# Antibody mutations against a Staphylococcaceae SH3 domain-containing protein

The target is an SH3 domain-containing protein from Staphylococcaceae, possibly a single domain of it: MAKNTHGILWKKEKATFTCKTVDLEGKQSFIYTRYHGPWTGWEIAGRLYYGQSVNYDEIYDFDGYIWIAWTVSSGARVYMPIGNSASNGQRSGDA

The starting antibody Fv, with VH and VL each numbered sequentially: VH: EVQLVESGAEVKKPGASVKVSCKASGYTRTSSLIHWVRQAPGQRLEWMGWISLYPPGEKYSQKFQDRVTITRDTSASTAYMELSSLRSEDTAIYYCARDEIIFHDGGGRFGEDIMVYWGQGTLVTVSS VL: QSALTQPASVSGSPGQSITISCTGTSSDIGRYDVVSWFQQHPGKAPKLMLYDVSIRPSGVSSRFSGSKSGNTASLTISGLQAEDEADYYCSSYASGNKYVFGGGTKLTVL

Predicted starting complex, target first:
């Protein structure tokens, strides 16, 4: 990966991510997608539910998380965390 | 453990400004939001705004946007809330609160905590 | 941004269950599953009891549960204890990347 203009590690990667996240009780859940960048607390764009898939074209390593990004049908760019960056490589889905 | 320590109580006259600080210690993520929430005596909690420590950004409640400024000092892990043109109605306890986002290593689980950590509150009294 | 609507007060006896409602709009509770519940004892800062509608933070009793239907979220406390007597606030993420609190509910344990 290389750093972008904000100093965040990223690269182009085209792949399909399928959500497999569950809640604390093990029930099927979702991950929020966000506008504006690969960081928390920013405007929520939507959800990716368990079993749903997206085709992403960028991947980021920032602030302890791995994030993917893609363009939705409205033309907007969205970002979603998929796992921890420094851990055993666990993800909340298949990519 | 994350701790938020706010500055001490303040007494102000109408028309003055107050600046309350909120210093975080312990585990912190650079992208977490710090919220400011106030509570007048015997009244409800009222959200004032948030600031992002990284990347820079802020959002304000429409009620307060003309009088509140929220700032940060990332090197000191400190956020500030300044409220100007004080009135007696601004007498309240002012809290900072910090959110988190959690992935659990054991199952790909995702959660986002909203306003998990709270400061002890800063009493601001506005009187003539 | 209007406050979320909560009942002003709720009461129950020790061992009973109670439910506190929190009604918003299609711009907050109806759109997002980012609803939190806070317990506040007199003179204390609020304590997070539930987030994302129904998820308990570590250390919060399983007697506290949450749900949501349409524009209304609910907090249920089972097995009421005297220490549950407090004010309870809901909050929600709202359109425009903002947040809103409910007006609060005083829980009395009789």
């Amino acid at each position: 990966m290389a750093k972008n203009t904000h100093g965040i590690l990223w690269k182009k990667e085209k792949a399909t991510f399928t959500c497999k996240t569950v809640d604390l009780e093990g029930k099927q859940s979702f991950i929020y997608t966000r506008y504006h960048g690969p960081w928390t607390g920013w405007e929520i764009a939507g959800r990716l539910y368990y079993g749903q898939s997206v085709n992403y074209d960028e991947i980021y390593d920032f602030d302890g998380y791995i994030w993917i990004a893609w363009t939705v049908s409205s033309g907007a760019r969205v970002y979603m965390p998929i796992g921890n960056s420094a851990s055993n490589g666990q993800r909340s889905g298949d990519a | 453990e994350v701790q938020l320590v706010e500055s001490g109580a303040e007494v102000k006259k109408p028309g003055a400004s107050v600046k309350v600080s909120c210093k975080a210690s312990g585990y912190t993520r650079t992208s977490s939001l710090i919220h400011w929430v106030r509570q007048a005596p015997g009244q409800r909690l009222e959200w004032m705004g948030w600031i992002s420590l990284y990347p820079p950004g802020e959002k304000y409640s429409q009620k307060f946007q003309d009088r509140v400024t929220i700032t940060r000092d990332t090197s000191a892990s400190t956020a500030y809330m300044e409220l100007s043109s004080l009135r007696s109605e601004d007498t309240a306890i002012y809290y900072c609160a910090r959110d988190e986002i959690i992935f659990h290593d054991g199952g790909g689980r995702f959660g986002e905590d909203i306003m998990v950590y709270w400061g002890q509150g800063t009493l601001v009294t506005v009187s003539s | 941004q209007s406050a979320l609507t909560q009942p002003a007060s709720v009461s129950g006896s020790p061992g009973q269950s109670i439910t506190i409602s929190c009604t918003g709009t299609s711009s907050d509770i109806g759109r997002y599953d980012v609803v939190s519940w806070f317990q506040q004892h007199p003179g204390k800062a609020p304590k997070l009891m539930l987030y994302d509608v129904s998820i308990r933070p570590s250390g919060v009793s399983s007697r506290f549960s949450g749900s949501k239907s349409g524009n209304t979220a609910s907090l249920t406390i089972s097995g009421l204890q005297a220490e549950d007597e407090a004010d309870y606030y809901c909050s929600s993420y709202a359109s425009g990347n903002k947040y809103v609190f409910g007006g609060g509910t005083k829980l009395t344990v009789l």

All structures and binding effects described here are predicted by computation, and none has been measured.

## CDR-H3 and the neighbouring loops

The first design combines VH G107L with VL V34I. VH Gly107, in CDR-H3, only grazes the target's Val22, while VL Val34, in CDR-L1, rests against target Tyr32. The modelled interface improves greatly, and both mutations are kept. VH Leu107 reaches target Leu24 and VL Ile34 stays on target Tyr32, although VL Asp33 loses contact with target Phe30. Extra hydrophobic burial is a likely reason, but either mutation could supply it.

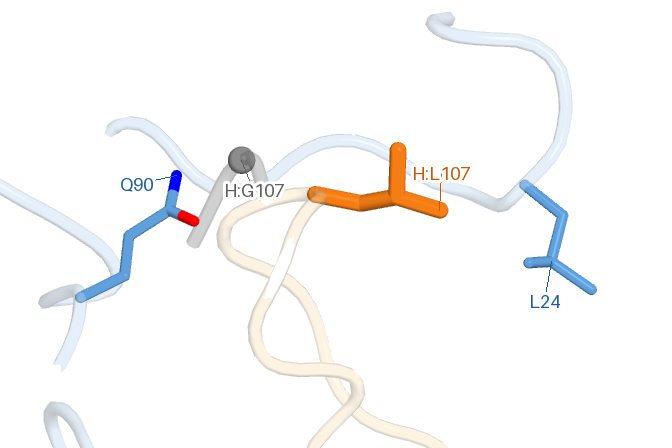
VH G107L near target Leu24 and Gln90, with the old residue in gray, the new side chain in orange and target residues in blue. Here and below, any dashes link polar atoms that lie close in one sampled model; the text goes by what most predictions agree on, which may be fewer bonds.

Next come VH S31T and VL Y93W. VH Ser31, in CDR-H1, touches target Phe62 and hydrogen-bonds to Asp63. VL Tyr93, in CDR-L3, lies against target Ile44 and hydrogen-bonds to its backbone. Against the best design so far, the modelled interface deteriorates sharply. The threonine retains the serine's contacts and adds target Trp39, but the tryptophan hardly reaches Ile44, and VL Asn97 loses its bond to the backbone of target Gly41. That points toward CDR-L3, without clearing the threonine.

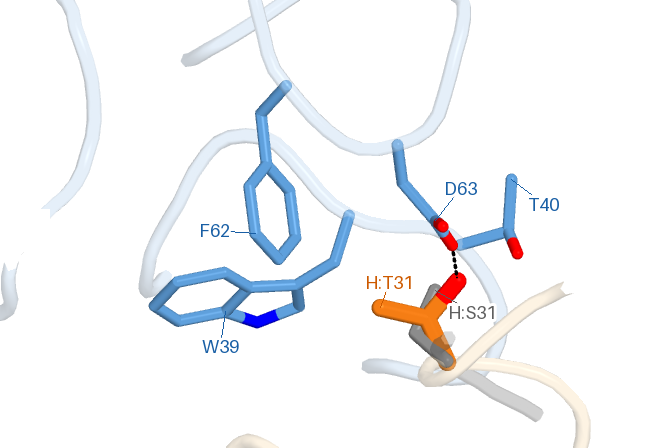
VH S31T with target Trp39, Thr40, Phe62 and Asp63.

VH R109V replaces a CDR-H3 arginine that leans on target Asp23. Here the modelled interface deteriorates. The valine's backbone hydrogen-bonds to target Thr21, but the Asp23 contact is gone. A short, nonpolar side chain probably suits this polar spot poorly.

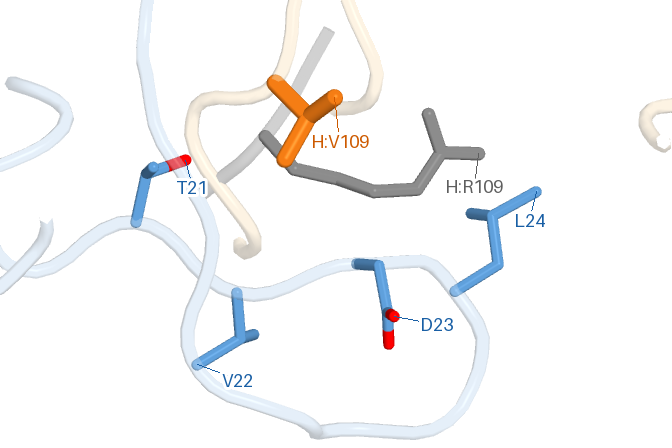
VH R109V beside target Thr21, Val22, Asp23 and Leu24.

In CDR-H2, VH S52R lengthens a serine that just brushes target Trp42. The result is a deterioration of the modelled interface, even though the arginine lies against Trp42 and bonds to the backbone of target Gly41. The contacts do not explain the loss.

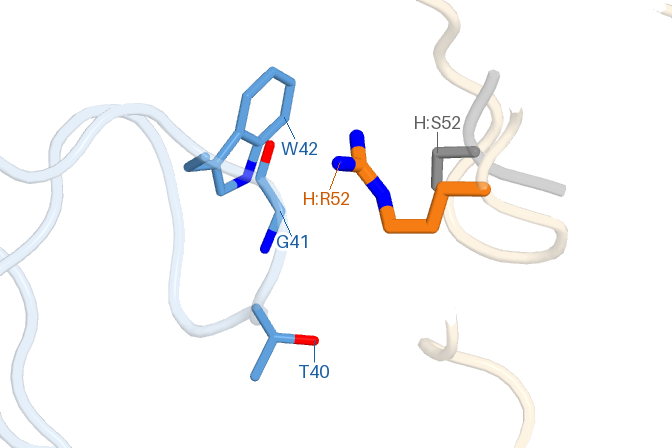
VH S52R with target Thr40, Gly41 and Trp42.

## CDR-L3 and target Ile44

VL Y93F removes only the hydroxyl from the tyrosine that contacts target Ile44 and bonds to its backbone. The modelled interface deteriorates markedly. The ring still meets Ile44, but the hydrogen bond disappears, as does the one from VL Asn97 to target Gly41. This single mutation suggests that the hydroxyl helps position CDR-L3 on the target loop.

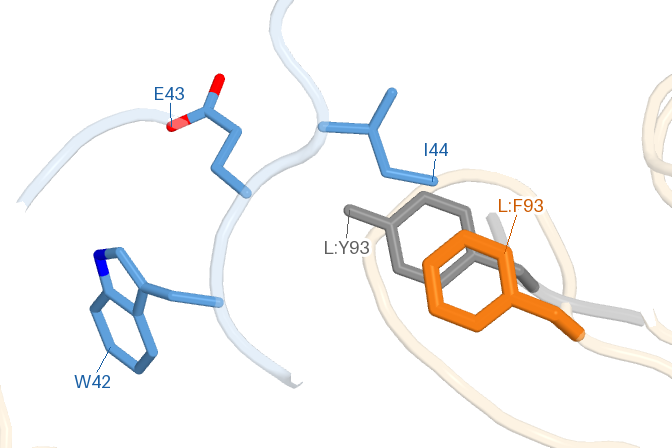
VL Y93F with target Trp42, Glu43 and Ile44.

Another design pairs VL Y93N with VL N97W, changing both that tyrosine and the asparagine that bonds to target Gly41 and touches Glu43. With this pair the modelled interface deteriorates. VL Asn93 scarcely reaches target Ile44, and VL Trp97 keeps the Glu43 contact without the Gly41 bond. New contacts, from VH Trp50 to target Trp42 and between the backbones of VL Gly96 and target Ile44, may compensate in part.

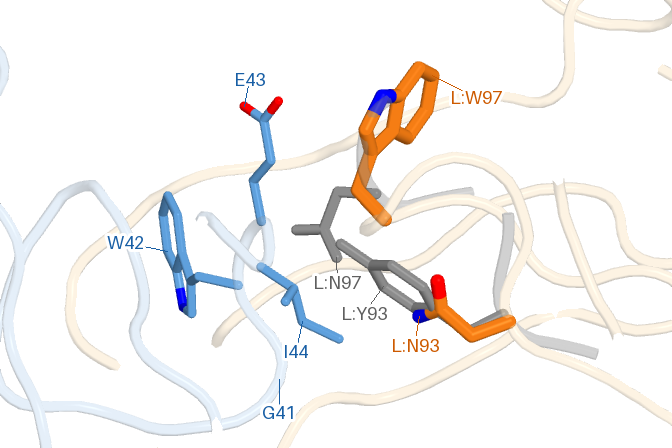
VL Y93N and N97W along target Gly41, Trp42, Glu43 and Ile44.

## CDR-H3, CDR-L1 and the target from Thr21 to Tyr32

VH R109K swaps the arginine on target Asp23 for another long, positive residue. The modelled interface improves, so the lysine is carried forward. It lies along target Thr21 and hydrogen-bonds to Ser29 and the backbone of Phe30. Its compact amino group may fit among these acceptors better than arginine's broad guanidinium, while valine has no side-chain donor to offer.

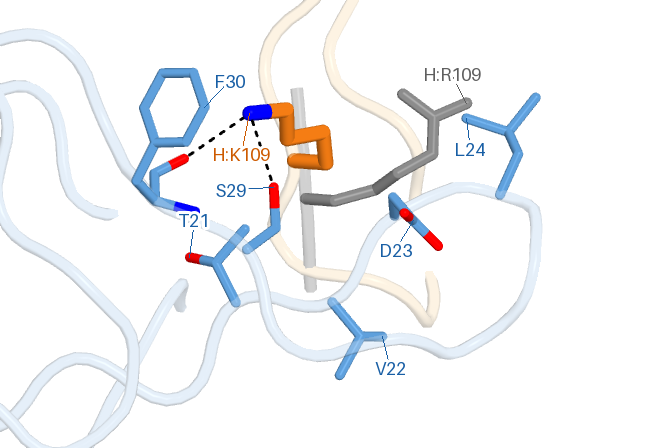
VH R109K with target Thr21, Asp23, Ser29 and Phe30.

VH L107H and VH G108S alter the two preceding positions. VH Leu107 contacts target Val22 and Leu24 and pairs with the Val22 backbone, while the backbone of VH Gly108 bonds to target Thr21 and Ser92. A large deterioration of the modelled interface follows. Both new residues make only glancing contacts, the histidine with target Gln90 and the serine with Thr21, Val22 and Ser92. Losing hydrophobic cover and backbone bonds together is the likely cost.

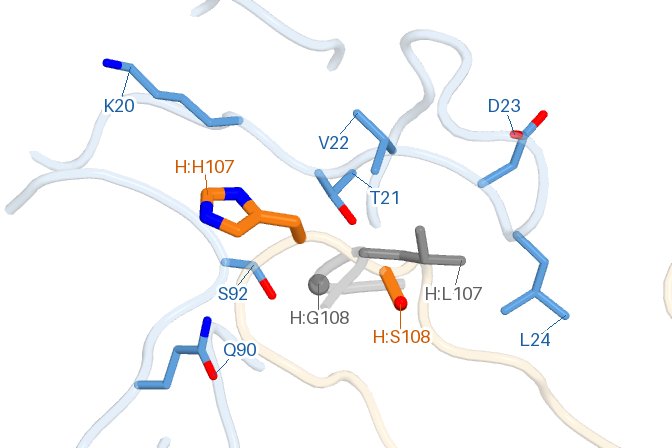
VH L107H and G108S with target Thr21, Val22, Leu24, Gln90 and Ser92.

In CDR-L1, VL D33E extends an aspartate that forms a salt bridge with target Arg47 and bonds through its backbone to target Tyr32. The modelled interface is essentially unchanged, and the aspartate stays. Glutamate keeps both interactions and also touches target Phe30, so either acid seems to serve.

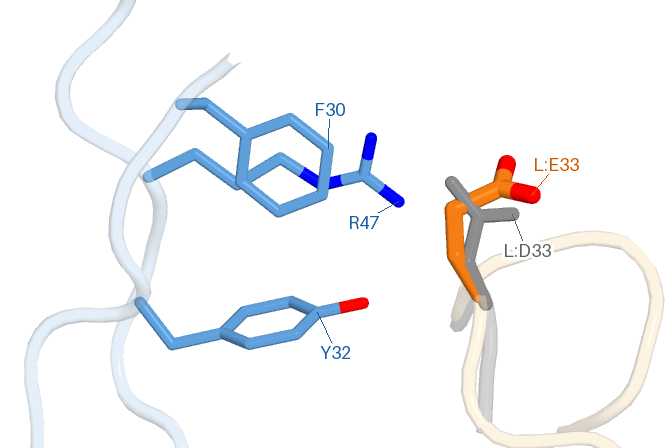
VL D33E with target Phe30, Tyr32 and Arg47.

The next design makes three CDR-H3 mutations: VH D99G, L107G and G108Y. VH Asp99 has no consistent target contact, VH Leu107 covers target Val22 and Leu24, and VH Gly108 bonds to target Thr21 and Ser92. Together they improve the modelled interface, giving a new best design so far.

The antibody shifts on the target. VH Tyr108 now covers Val22 and Leu24, VH Gly107 keeps the backbone pairing with Val22, and VH Gly99 has no lasting contact either. In CDR-H1, VH Arg29 gains a salt bridge to target Asp63 as VH Thr30 loses its bonds there, and VH Ser31 and Leu33 engage target Trp39. The tyrosine plausibly takes over the leucine's job, though no single mutation can be credited.

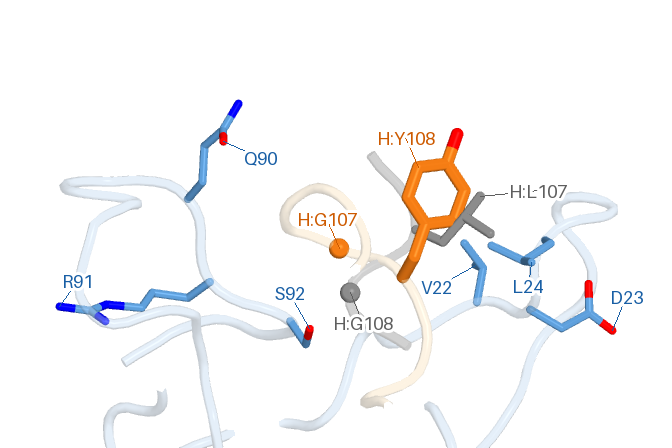
VH L107G and G108Y with target Val22, Asp23, Leu24 and Ser92.

## Contacts around target Trp39, Ile44 and Tyr65

VH D105E is combined with VL Y93R and N97D. VH Asp105, in CDR-H3, only skims target Asn84, whereas VL Tyr93 and Asn97 hold the backbone of target Ile44 and Gly41. The modelled interface deteriorates strongly. VH Glu105 remains marginal, near target Gln90. VL Arg93 still touches Ile44 but bonds to the backbone of target Trp42 instead. VL Asp97 loses the Gly41 bond and sits against target Glu43, where like charges may repel. The VH Arg29 salt bridge also goes, so several causes are possible.

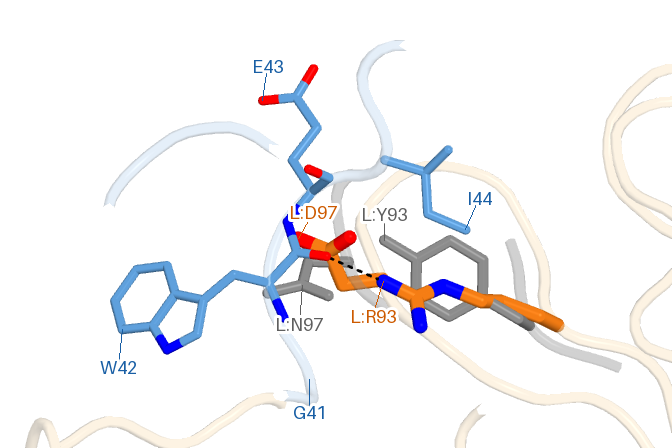
VL Y93R and N97D with target Gly41, Trp42, Glu43 and Ile44.

VH F110Y comes with VL I34L and I55M. VH Phe110, in CDR-H3, nestles among target Ile31, Tyr65, Pro81, Ile82, Gly83 and Ser92. VL Ile34 touches target Tyr32, and VL Ile55, in CDR-L2, touches target Leu24. This combination makes the modelled interface deteriorate greatly. All three positions keep their partners, and the tyrosine adds bonds to the backbone of Ile82 and Gly83, so local contacts do not explain it. Farther away, VH Ser31, Leu33 and Trp50 lose contacts with target Trp39, which may matter more.

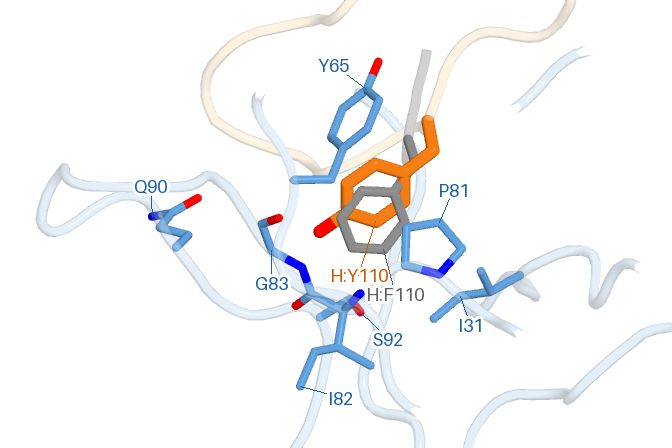
VH F110Y among target Ile31, Tyr65, Pro81, Ile82, Gly83 and Ser92.

Another design carries VH L33V, W50R and I101L. VH Leu33 in CDR-H1 and Trp50 in CDR-H2 both press on target Trp39, while VH Ile101 in CDR-H3 meets target Thr40 and Tyr65. The modelled interface deteriorates severely. VH Leu101 keeps both partners, but VH Val33 has no stable contact and VH Arg50 bonds to the backbone of target Gly41 instead. Stripping nonpolar cover from Trp39 is a plausible cause.

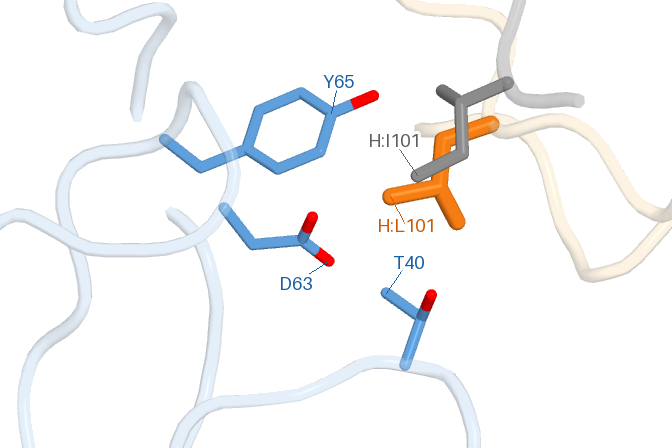
VH I101L with target Thr40, Asp63 and Tyr65.

## CDR-H3 at target Arg34 and Val22

VH E112S replaces a glutamate that forms a salt bridge with target Arg34 and rests on target Tyr32. The modelled interface deteriorates by a wide margin. The serine is almost out of reach of Arg34, and the antibody shifts, with VH Tyr108 picking up target Ile82, Gly83 and Ser92. The charge pair probably helps anchor the loop.

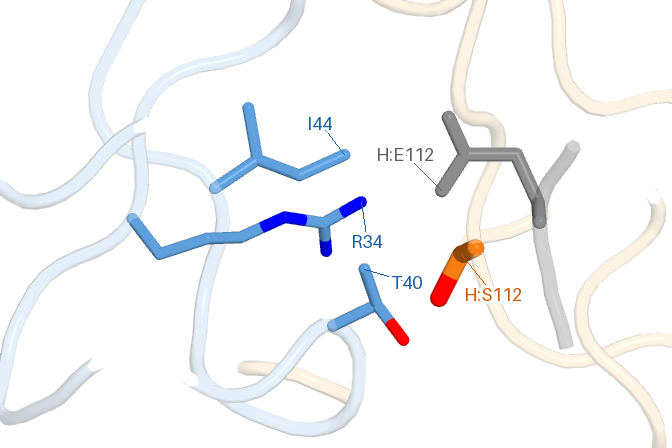
VH E112S with target Arg34, Thr40 and Ile44, the earlier binder superimposed on the new pose.

VH G107S and VL Y32R change the glycine paired with the backbone of target Val22 and a CDR-L1 tyrosine that lies on target Ile44. The modelled interface deteriorates steeply. No reliable bound arrangement emerges, so the new contacts cannot be read and the loss cannot be assigned to either mutation.

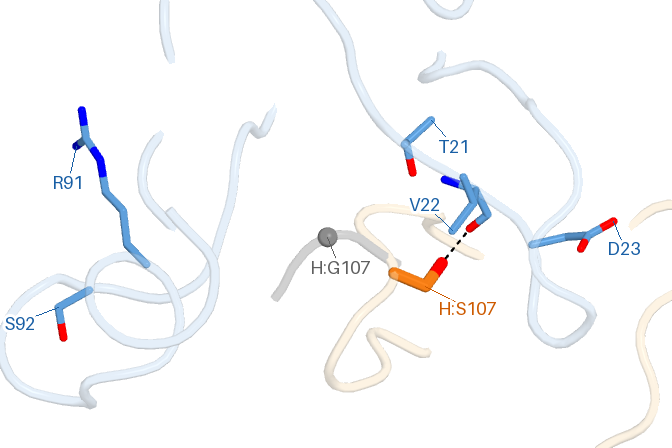
VH G107S with target Thr21, Val22, Asp23, Arg91 and Ser92.

VH Y108E puts an acid in place of the ring covering target Val22 and Leu24. The modelled interface deteriorates. The glutamate only brushes target Lys20, Thr21 and Val22, consistent with this patch preferring a nonpolar surface.

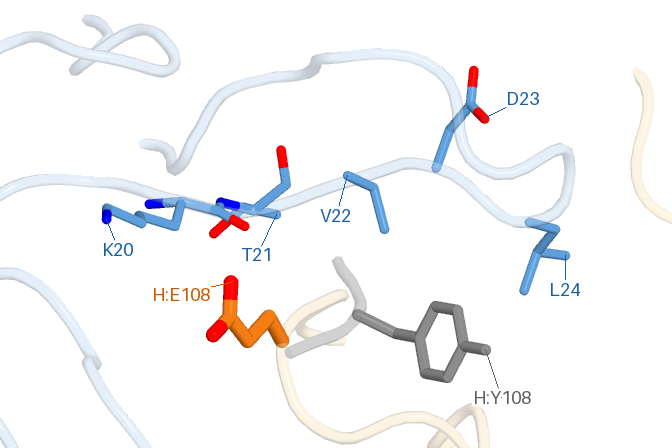
VH Y108E with target Lys20, Thr21, Val22 and Leu24.

## The whole interface

The best design overall carries VH D99G, G108Y and R109K plus VL V34I, with VH position 107 back at glycine. Its modelled interface is confidently predicted and greatly improved over the start.

Its sequence is: VH: EVQLVESGAEVKKPGASVKVSCKASGYTRTSSLIHWVRQAPGQRLEWMGWISLYPPGEKYSQKFQDRVTITRDTSASTAYMELSSLRSEDTAIYYCARGEIIFHDGGYKFGEDIMVYWGQGTLVTVSS VL: QSALTQPASVSGSPGQSITISCTGTSSDIGRYDIVSWFQQHPGKAPKLMLYDVSIRPSGVSSRFSGSKSGNTASLTISGLQAEDEADYYCSSYASGNKYVFGGGTKLTVL

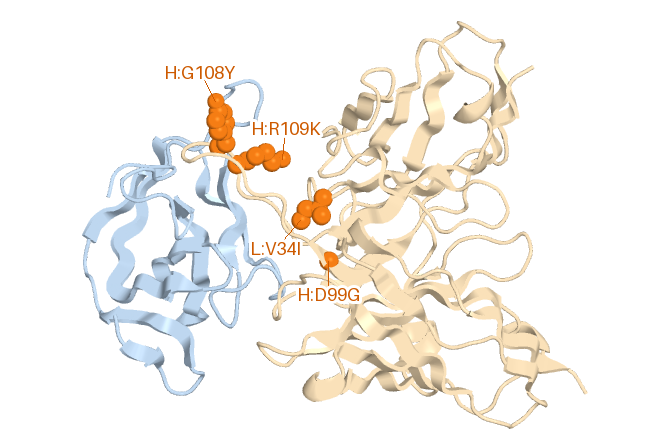
The final complex, with the target in pale blue, the binder in pale orange and side chains that differ from the start as orange spheres.

The predictions favor a CDR-H3 that covers target Val22 and Leu24 with a large, mostly nonpolar side chain, best seen with VH Tyr108 beside Gly107, while pairing with the Val22 backbone. They prefer lysine to arginine or valine at VH 109. Single mutations give the clearest support to two polar anchors: VH Glu112 against target Arg34, and the VL Tyr93 hydroxyl on the backbone of target Ile44. Either acid at VL 33 can face target Arg47.

Combined mutations argue more tentatively for keeping VH Leu33 and Trp50 on target Trp39, VH Phe110 beside target Tyr65 and Pro81, VL Ile34 on target Tyr32, and VL Asn97 bonded to target Gly41. The predictions disfavor uncovering the hydrophobic patches, replacing the polar anchors and placing arginine at VH 52. An added hydrogen bond is no guarantee, since several designs gain one while the modelled interface deteriorates.